# Fitting a nanobody to a Shewanella antitoxin domain

The starting design is a 123-residue nanobody (VHH) that sits against its target with all three CDR loops. The target is an antitoxin Xre/MbcA/ParS-like toxin-binding domain-containing protein from Shewanella, possibly just one domain of it. All structures and binding effects here are computed, not observed.

Target sequence: MSTAHTNYQELKNALKCFFSVEEQMYLIPILLSWAGNAEKAMFWFNHQKIPAFGGQTAKLVCENGNQTLFMEYIHSAELGGYA

Starting nanobody: QVQLVESGGGLAKPGGSLRLSCVATGTIFNLIATGWYRQAPGKDRELVAEITSFGIIKYADSVKGRFTISRDDAKNAVYLQMSDLKSEDTAVYYCNIRRALSMMFPDDYESYWGQGTRVTVSS

Predicted structure:
């Protein structure tokens, strides 16, 4: 079993309570690209304060039922390289 | 480059009102927040009001209930409606925009400041 498969499954298990399968298929590769592995991606999700959300972490945004806003943030970040 | 054009400052009496405006020119990528700071003579610059790109609003305790921040995205503008003005509100007011260098690791950011608009509240 590859390390990439293990990382994907770890994030899927951790994030499935917040996101549909379709959302997971978009989100998980992005988080792994930014963080490098599942452990670092979950650390980011649980602990990185995001000023655009008033200093909330991604976890808190999602726990408050604002997963749609979090997905907008991720979409915005992926598009931010265009002028 | 981003430029901020401020207006609306001036002289007011206690209990009066003023409306500050700030219009941004240029393209703003990775916007975190926009807002107003103020600096009275001999004091440090302090946050007055801020609204984030996702709509979270914060006010200094000293202005809650008297000042209202709002944003017009179509005009790239942010406004500060100041009501029930007090002498302690006298300061130079600065428009601020913060943008992230990375949306995933937003601890690194750039700030853009206007030139300031003076508000004087005196009887």
């Amino acid at each position: 079993m590859s390390t990439a498969h293990t990382n994907y499954q770890e994030l899927k298990n951790a994030l499935k309570c917040f996101f549909s399968v379709e959302e997971q298929m978009y989100l998980i590769p992005i988080l792994l690209s930014w963080a490098g592995n599942a452990e670092k991606a979950m650390f980011w999700f649980n602990h990185q304060k995001i000023p655009a959300f008033g200093g909330q972490t991604a976890k808190l945004v999602c726990e408050n039922g604002n997963q749609t806003l979090f997905m907008e943030y991720i979409h915005s970040a992926e598009l931010g390289g265009y002028a | 480059q981003v430029q901020l054009v401020e207006s609306g400052g001036g002289l007011a009496k206690p209990g009066g009102s003023l409306r500050l405006s700030c219009v941004a020119t240029g393209t703003i990528f990775n916007l975190i927040a926009t807002g107003w700071y103020r600096q009275a003579p001999g004091k440090d610059r302090e946050l007055v009001a801020e609204i984030t790109s996702f709509g979270i609003i914060k006010y200094a305790d000293s202005v809650k209930g008297r000042f209202t921040i709002s944003r017009d995205d179509a005009k790239n503008a942010v406004y500060l409606q100041m009501s029930d003005l007090k002498s302690e509100d006298t300061a130079v007011y600065y428009c601020n925009i913060r943008r992230a260098l990375s949306m995933m690791f937003p601890d690194d950011y750039e700030s853009y400041w206007g030139q300031g608009t003076r508000v004087t509240v005196s009887s």

Numbering runs sequentially along each chain, without an antibody scheme. In CDR1, Phe29 rests on target Tyr82 and Ile32 on target Pro51. In CDR2, Thr52, Phe54 and Ile56 cover the target loop from Ala52 to Gly54, with Phe54 also reaching a helix. CDR3 lays Met103, Met104, Phe105 and Pro106 across a largely hydrophobic surface that includes target Trp34, Trp44 and Tyr73.

Each mutant is built on, and compared with, the best design so far. Residues are the nanobody's unless labelled as the target's.

## CDR3 and its neighbouring loops

Q: True or false: changing isoleucine 56 to glutamine, serine 102 to asparagine and methionine 103 to isoleucine weakens predicted binding.

A: True, and the starting design stays. Ile56 originally lies on target Phe53 and Gly54, Met103 on target Tyr73 and Ala77, and Ser102 has no steady partner. The mutant cannot be placed reliably, so its contacts offer no explanation.

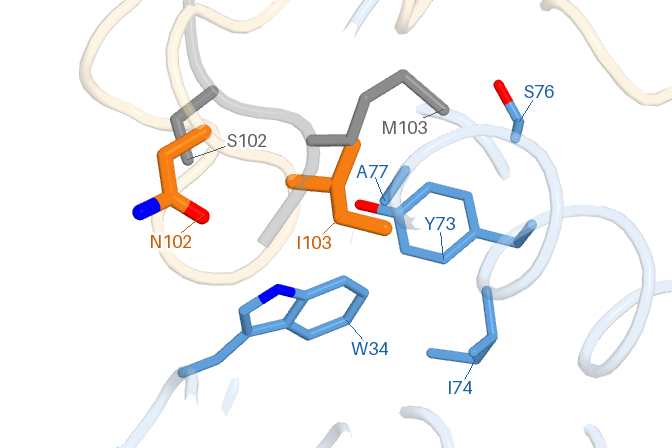
Methionine 103 to isoleucine and serine 102 to asparagine near target Trp34, Tyr73 and Ala77, with old side chains gray, new ones orange and target residues blue. The close-ups each come from a single predicted structure, whose polar contacts are dashed; the text counts only contacts that most of the models share.

Q: With isoleucine 32 to arginine and proline 106 to alanine, does predicted binding match, exceed or fall short of the best design so far?

A: It falls far short, with no dependable pose. Both original residues pack on target Pro51. Putting a charge on one side of that nonpolar ring and a smaller residue on the other may undo the fit.

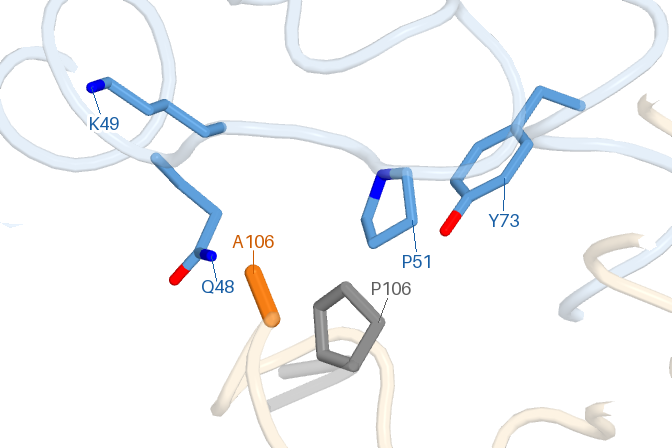
Proline 106 to alanine, overlaid on the earlier design's pose, near target Gln48 and Pro51.

Q: Is the target predicted to be held less tightly after phenylalanine 29 to leucine, threonine 52 to valine and proline 106 to arginine?

A: Yes, much less tightly, and the pose is uncertain. Valine has threonine's shape but lacks the hydroxyl suited to bonding with the backbone of target Ala52. Disturbing Phe29's contact with target Tyr82, or Pro106's with target Gln48 and Pro51, could also contribute.

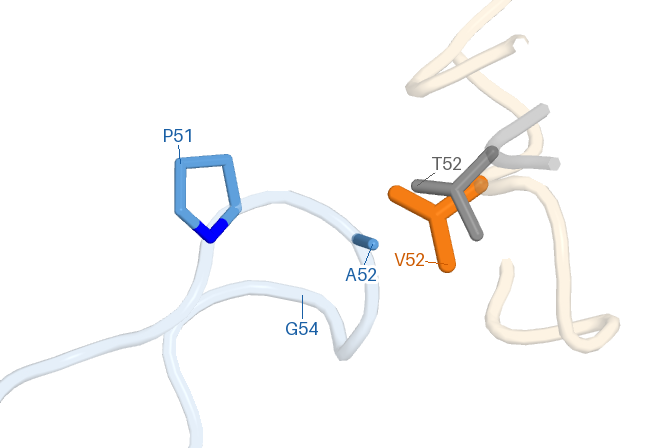
Threonine 52 to valine beside target Pro51, Ala52 and Gly54.

Q: After methionine 104 to phenylalanine and proline 106 to histidine, does predicted binding go down?

A: Yes, it goes down. Met104 normally nestles among target Trp34, Trp44 and Ile74, while proline's ring restrains the loop nearby. With no trustworthy pose, the two changes cannot be told apart.

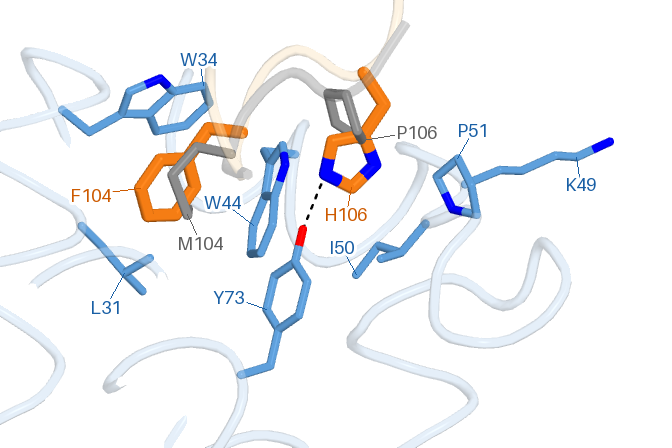
Methionine 104 to phenylalanine and proline 106 to histidine near target Trp34, Trp44 and Pro51.

Q: True or false: phenylalanine 29 to arginine, methionine 103 to isoleucine and methionine 104 to phenylalanine together weaken predicted binding.

A: False; it strengthens, and all three are carried forward. Phe104 keeps methionine's contacts, including a backbone hydrogen bond to target Trp44, and adds target Leu31. Ile103 keeps its backbone bond to target Tyr73 and adds packing on target Ile74 and Ala83. Arg29 lies on target Gly80 instead of Tyr82, while Phe54 loses target Glu72.

Fuller hydrophobic packing plausibly explains the gain. Ile103 and Phe104 each appeared in a weaker mutant earlier, so their company evidently matters.

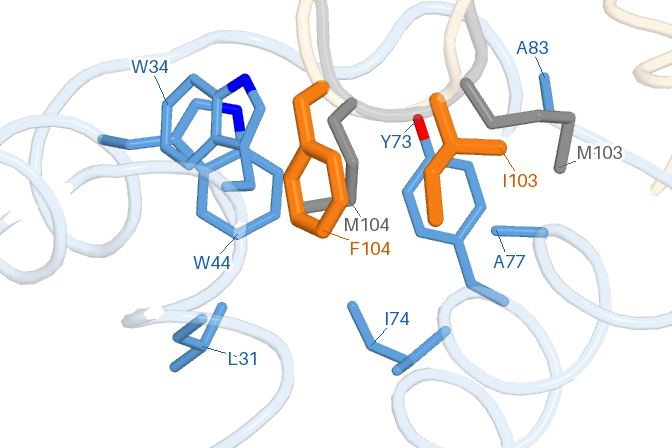
Methionine 104 to phenylalanine and methionine 103 to isoleucine among target Leu31, Trp34, Trp44, Tyr73 and Ile74.

## The hydrophobic patches and the target's tail

Q: With leucine 31 to isoleucine, phenylalanine 54 to isoleucine and isoleucine 103 to threonine, is predicted binding retained, improved or reduced?

A: It is greatly reduced, and no clear pose emerges. Position 54 gives up the ring lying on target Phe53 and Leu69, and position 103 brings a hydroxyl to a mostly nonpolar patch. Branching at 31 might also disturb its backbone bond to target Ala83.

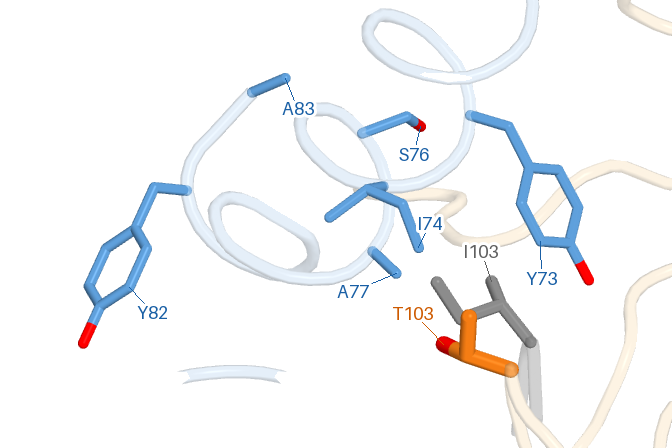
Isoleucine 103 to threonine near target Tyr73, Ile74 and Ala77.

Q: Should we expect a looser hold after threonine 52 to proline and phenylalanine 104 to tyrosine?

A: Yes, far looser, with the placement in doubt. Proline has neither a hydroxyl nor a backbone NH to offer target Ala52. Tyrosine adds a polar tip that may sit poorly in the greasy pocket around Phe104.

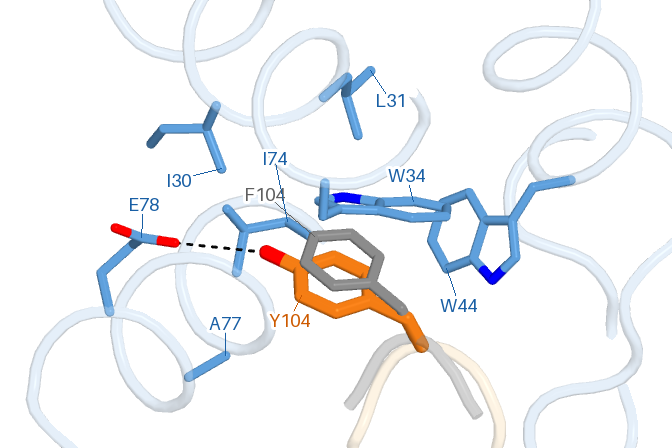
Threonine 52 aside, the view shows phenylalanine 104 to tyrosine among target Leu31, Trp34, Trp44 and Ile74.

Q: Does predicted binding drop after isoleucine 32 to asparagine and aspartate 107 to alanine?

A: Yes, it drops. Asn32 still meets target Pro51 but loses target Ala83, and Ala107 cannot make aspartate's hydrogen bond to target Gln48. Phe104 also slips off target Ile74. Any of these losses could matter.

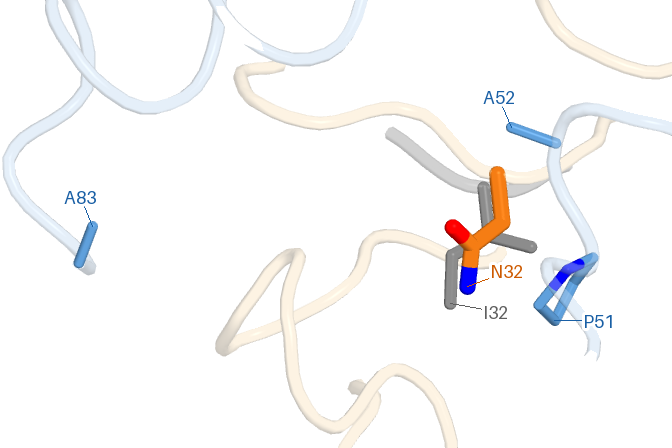
Isoleucine 32 to asparagine near target Pro51, Ala52 and Ala83.

Q: True or false: serine 53 to glycine, phenylalanine 104 to tyrosine and phenylalanine 105 to valine give weaker predicted binding.

A: True. Tyr104 stays with target Trp34 and Trp44 but loses target Leu31 and Ile74, again suggesting that a hydroxyl is unwelcome here. Gly53 and Val105 only graze target Tyr82 and Trp34, respectively, where their predecessors packed. Phe54 trades target Leu69 for Tyr82.

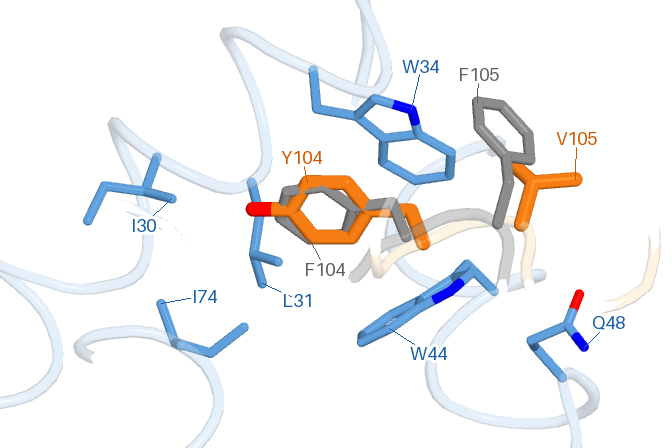
Phenylalanine 104 to tyrosine and phenylalanine 105 to valine near target Trp34, Trp44 and Gln48.

Q: Does a mutant with leucine 31 to isoleucine, isoleucine 103 to arginine and phenylalanine 104 to threonine equal, beat or trail the best design so far?

A: Its predicted binding trails badly, and its pose is unresolved. Two hydrophobic CDR3 residues become charged or polar, which probably suits neither the patch at target Tyr73 nor the tryptophan-lined pocket. The effect of Ile31 remains unknown.

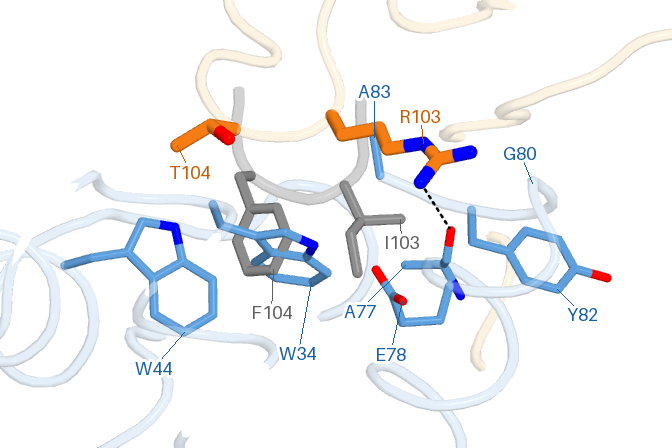
Isoleucine 103 to arginine and phenylalanine 104 to threonine near target Trp34, Trp44 and Ala77.

Q: Will modelled binding be less tight after asparagine 30 to leucine, threonine 52 to arginine and proline 106 to alanine?

A: Yes, by a wide margin, with no settled pose. Arginine may be too bulky for threonine's close fit against target Ala52, and Pro106 again loses its ring. Asn30 bonds to target Gly81 through its backbone, which leucine could in principle still do.

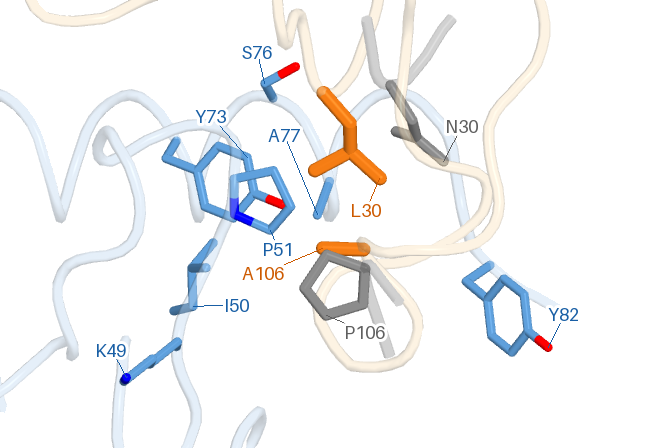
Proline 106 to alanine and asparagine 30 to leucine, with target Pro51, Ser76, Ala77 and Tyr82.

## CDR2 and the rim of the interface

Q: After serine 53 to alanine, isoleucine 56 to glutamine and serine 102 to asparagine, does predicted binding go down?

A: No, it goes up, and this becomes the best design so far. Gln56 preserves the packing on target Phe53 and Gly54 and adds a hydrogen bond to the Gly54 backbone. Phe54 regains target Glu72. Ala53 leaves target Tyr82 and merely brushes target Ala52, as Asn102 does target Trp34.

The new bond may help, but Gln56 and Asn102 were also in the weaker first mutant, so any benefit seems to depend on context.

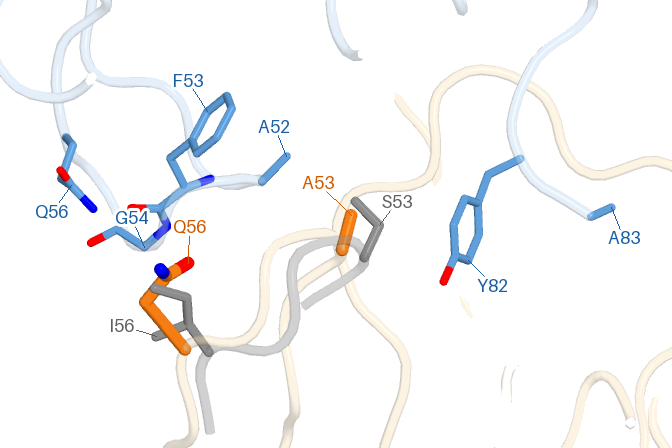
Isoleucine 56 to glutamine and serine 53 to alanine near target Ala52, Phe53, Gly54 and Tyr82.

Q: True or false: asparagine 30 to serine, on its own, weakens predicted binding.

A: False; it improves, and Ser30 is kept. This gain belongs to a single change, yet the contacts do not explain it. In these models, both residues only skim target Ser76 and Ala77.

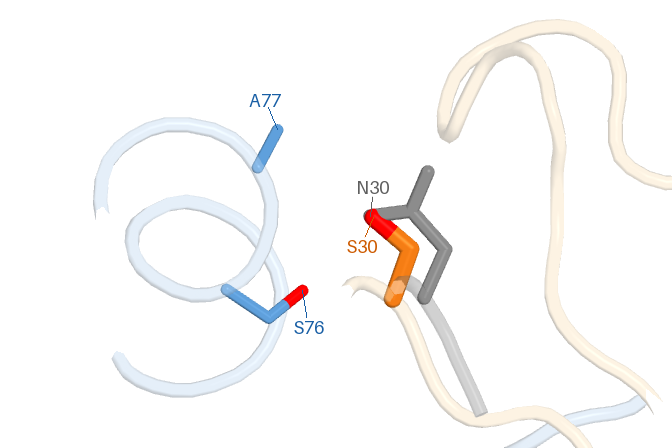
Asparagine 30 to serine beside target Ser76 and Ala77.

Q: With phenylalanine 54 to serine and asparagine 102 to threonine, is predicted binding maintained, raised or lowered?

A: It is sharply lowered. Ser54 gains a hydrogen bond to the backbone of target Ala52 but loses packing on target Ala52, Leu69, Glu72 and Tyr73. Thr52, Gln56 and Phe104 each shed contact too, and Thr102 has no stable partner. An extra hydrogen bond apparently cannot replace a broad aromatic surface.

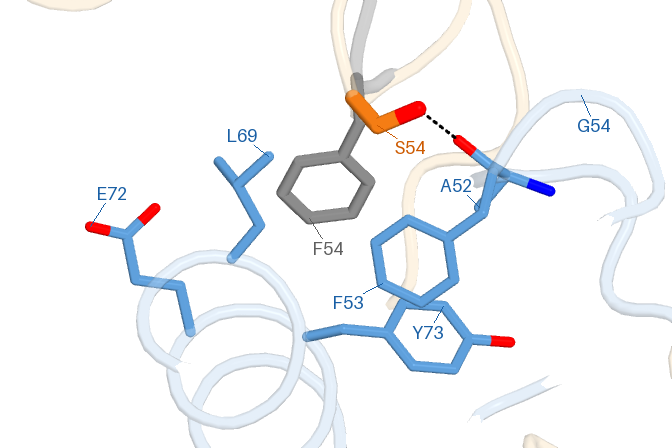
Phenylalanine 54 to serine among target Ala52, Phe53, Leu69, Glu72 and Tyr73.

## The CDR3 loop and the aromatic contacts

Q: Is a weaker grip predicted after asparagine 102 to valine, phenylalanine 104 to valine and proline 106 to alanine?

A: Yes, much weaker, and the mutant has no convincing pose. Asn102 makes little contact, but Phe104 now spans target Ile30, Leu31, Trp34, Trp44 and Ile74. Valine is probably too short for that space, and losing Pro106 may add to the cost.

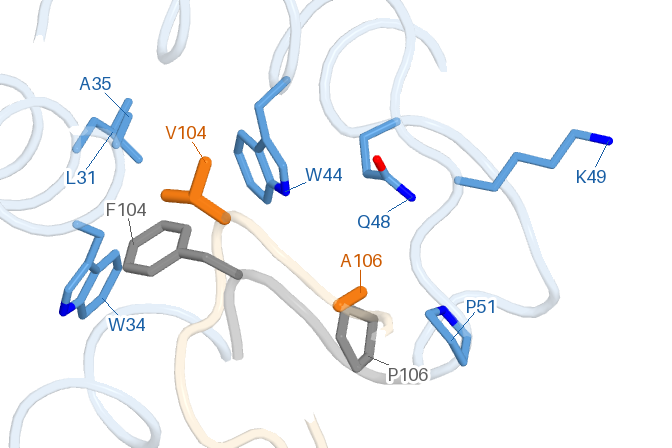
Phenylalanine 104 to valine and proline 106 to alanine near target Trp34, Trp44 and Pro51.

Q: Does predicted binding fall after arginine 99 to leucine and phenylalanine 105 to asparagine?

A: No, it rises, and both changes are carried forward. Position 99 has no steady target contact before or after, and position 105 gives up only a glancing touch on target Gln48. The contacts leave the gain unexplained; an effect on CDR3's own shape is possible.

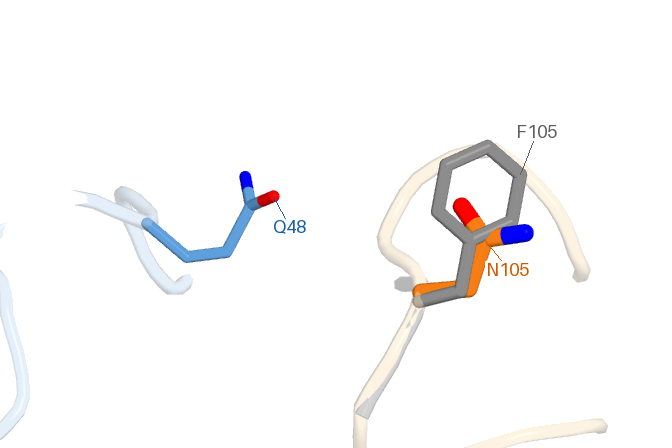
Phenylalanine 105 to asparagine near target Gln48.

Q: True or false: phenylalanine 54 to isoleucine with proline 106 to aspartate weakens predicted binding.

A: True, and greatly. Ile54 keeps target Phe53 and Leu69 but no longer packs on target Ala52, Glu72 or Tyr73, suggesting that hydrophobicity without the ring's reach is not enough. Asp106 retains target Pro51 but loses target Gln48. Gln56 also loses its hydrogen bond and its packing on target Phe53.

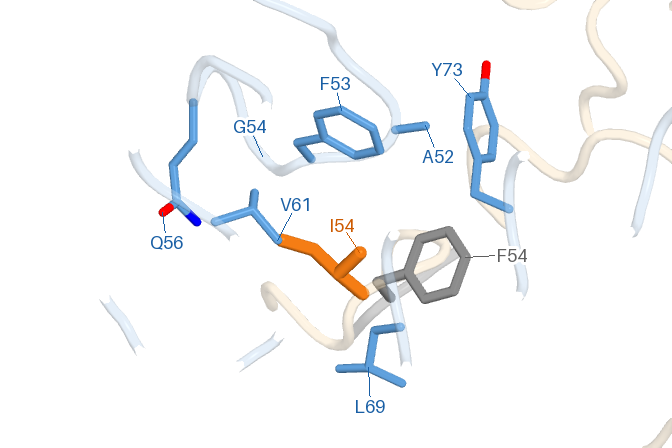
Phenylalanine 54 to isoleucine near target Ala52, Phe53, Leu69 and Tyr73.

Q: With threonine 52 to serine, phenylalanine 104 to leucine and proline 106 to histidine, does predicted binding match, exceed or fall short of the best design so far?

A: It falls far short, with no reliable pose. Serine keeps the hydroxyl but lacks a methyl that may pack on target Ala52. Leucine offers the pocket less surface than phenylalanine, and histidine removes proline's restraint on the loop. Their separate costs are unknown.

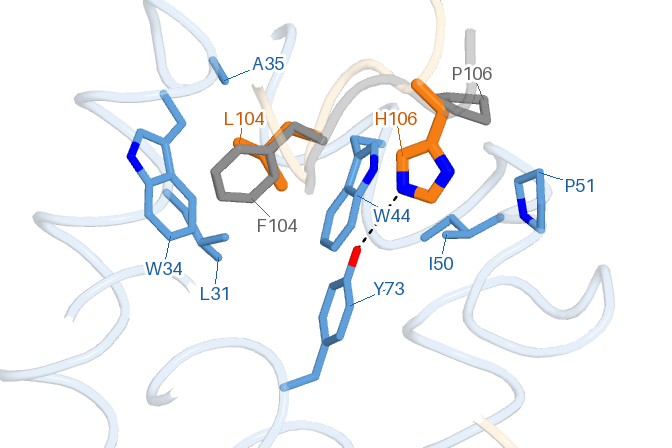
Phenylalanine 104 to leucine and proline 106 to histidine near target Trp34, Trp44 and Pro51.

## The whole interface

The best design overall is the mutant that introduced Leu99 and Asn105. It also carries Arg29, Ser30, Ala53, Gln56, Asn102, Ile103 and Phe104. Its interface is modelled with confidence, and its predicted binding is far better than the starting design's.

Final nanobody: QVQLVESGGGLAKPGGSLRLSCVATGTIRSLIATGWYRQAPGKDRELVAEITAFGQIKYADSVKGRFTISRDDAKNAVYLQMSDLKSEDTAVYYCNIRLALNIFNPDDYESYWGQGTRVTVSS

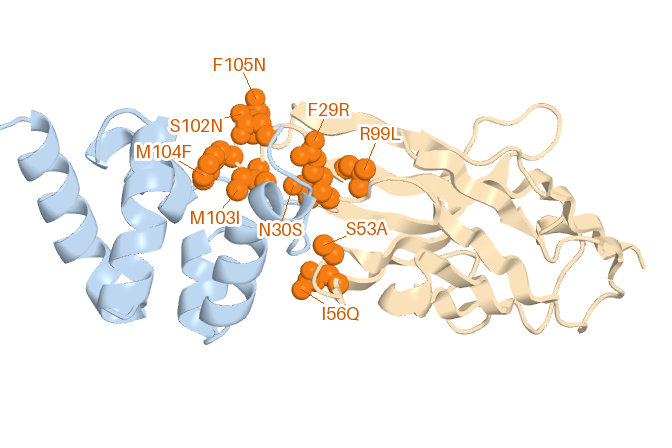
The final complex, with the target pale blue, the nanobody pale orange and side chains that differ from the start as orange spheres.

## What this target wants

The predictions favor hydrophobic CDR3 residues against the target's helices: phenylalanine at 104 between target Trp34 and Trp44, and isoleucine at 103 on target Tyr73 and Ile74, both secured by backbone hydrogen bonds. They also favor Pro106 and Ile32 against target Pro51.

In CDR2, they favor compact, hydrogen-bonding Thr52 at target Ala52 and aromatic Phe54 bridging the target's loop and helix. The rim accepts polar residues, with Gln56 bonding to target Gly54 and Arg29 resting on target Gly80. Serine is preferred over asparagine at 30.

The predictions argue against polar or charged side chains at 32, 103 and 104, small aliphatic residues at 104, and losing the ring at 54. Every mutant that replaces Thr52, Phe54 or Pro106 fares worse. Each of those carries other changes too, so these are recurring patterns rather than isolated effects.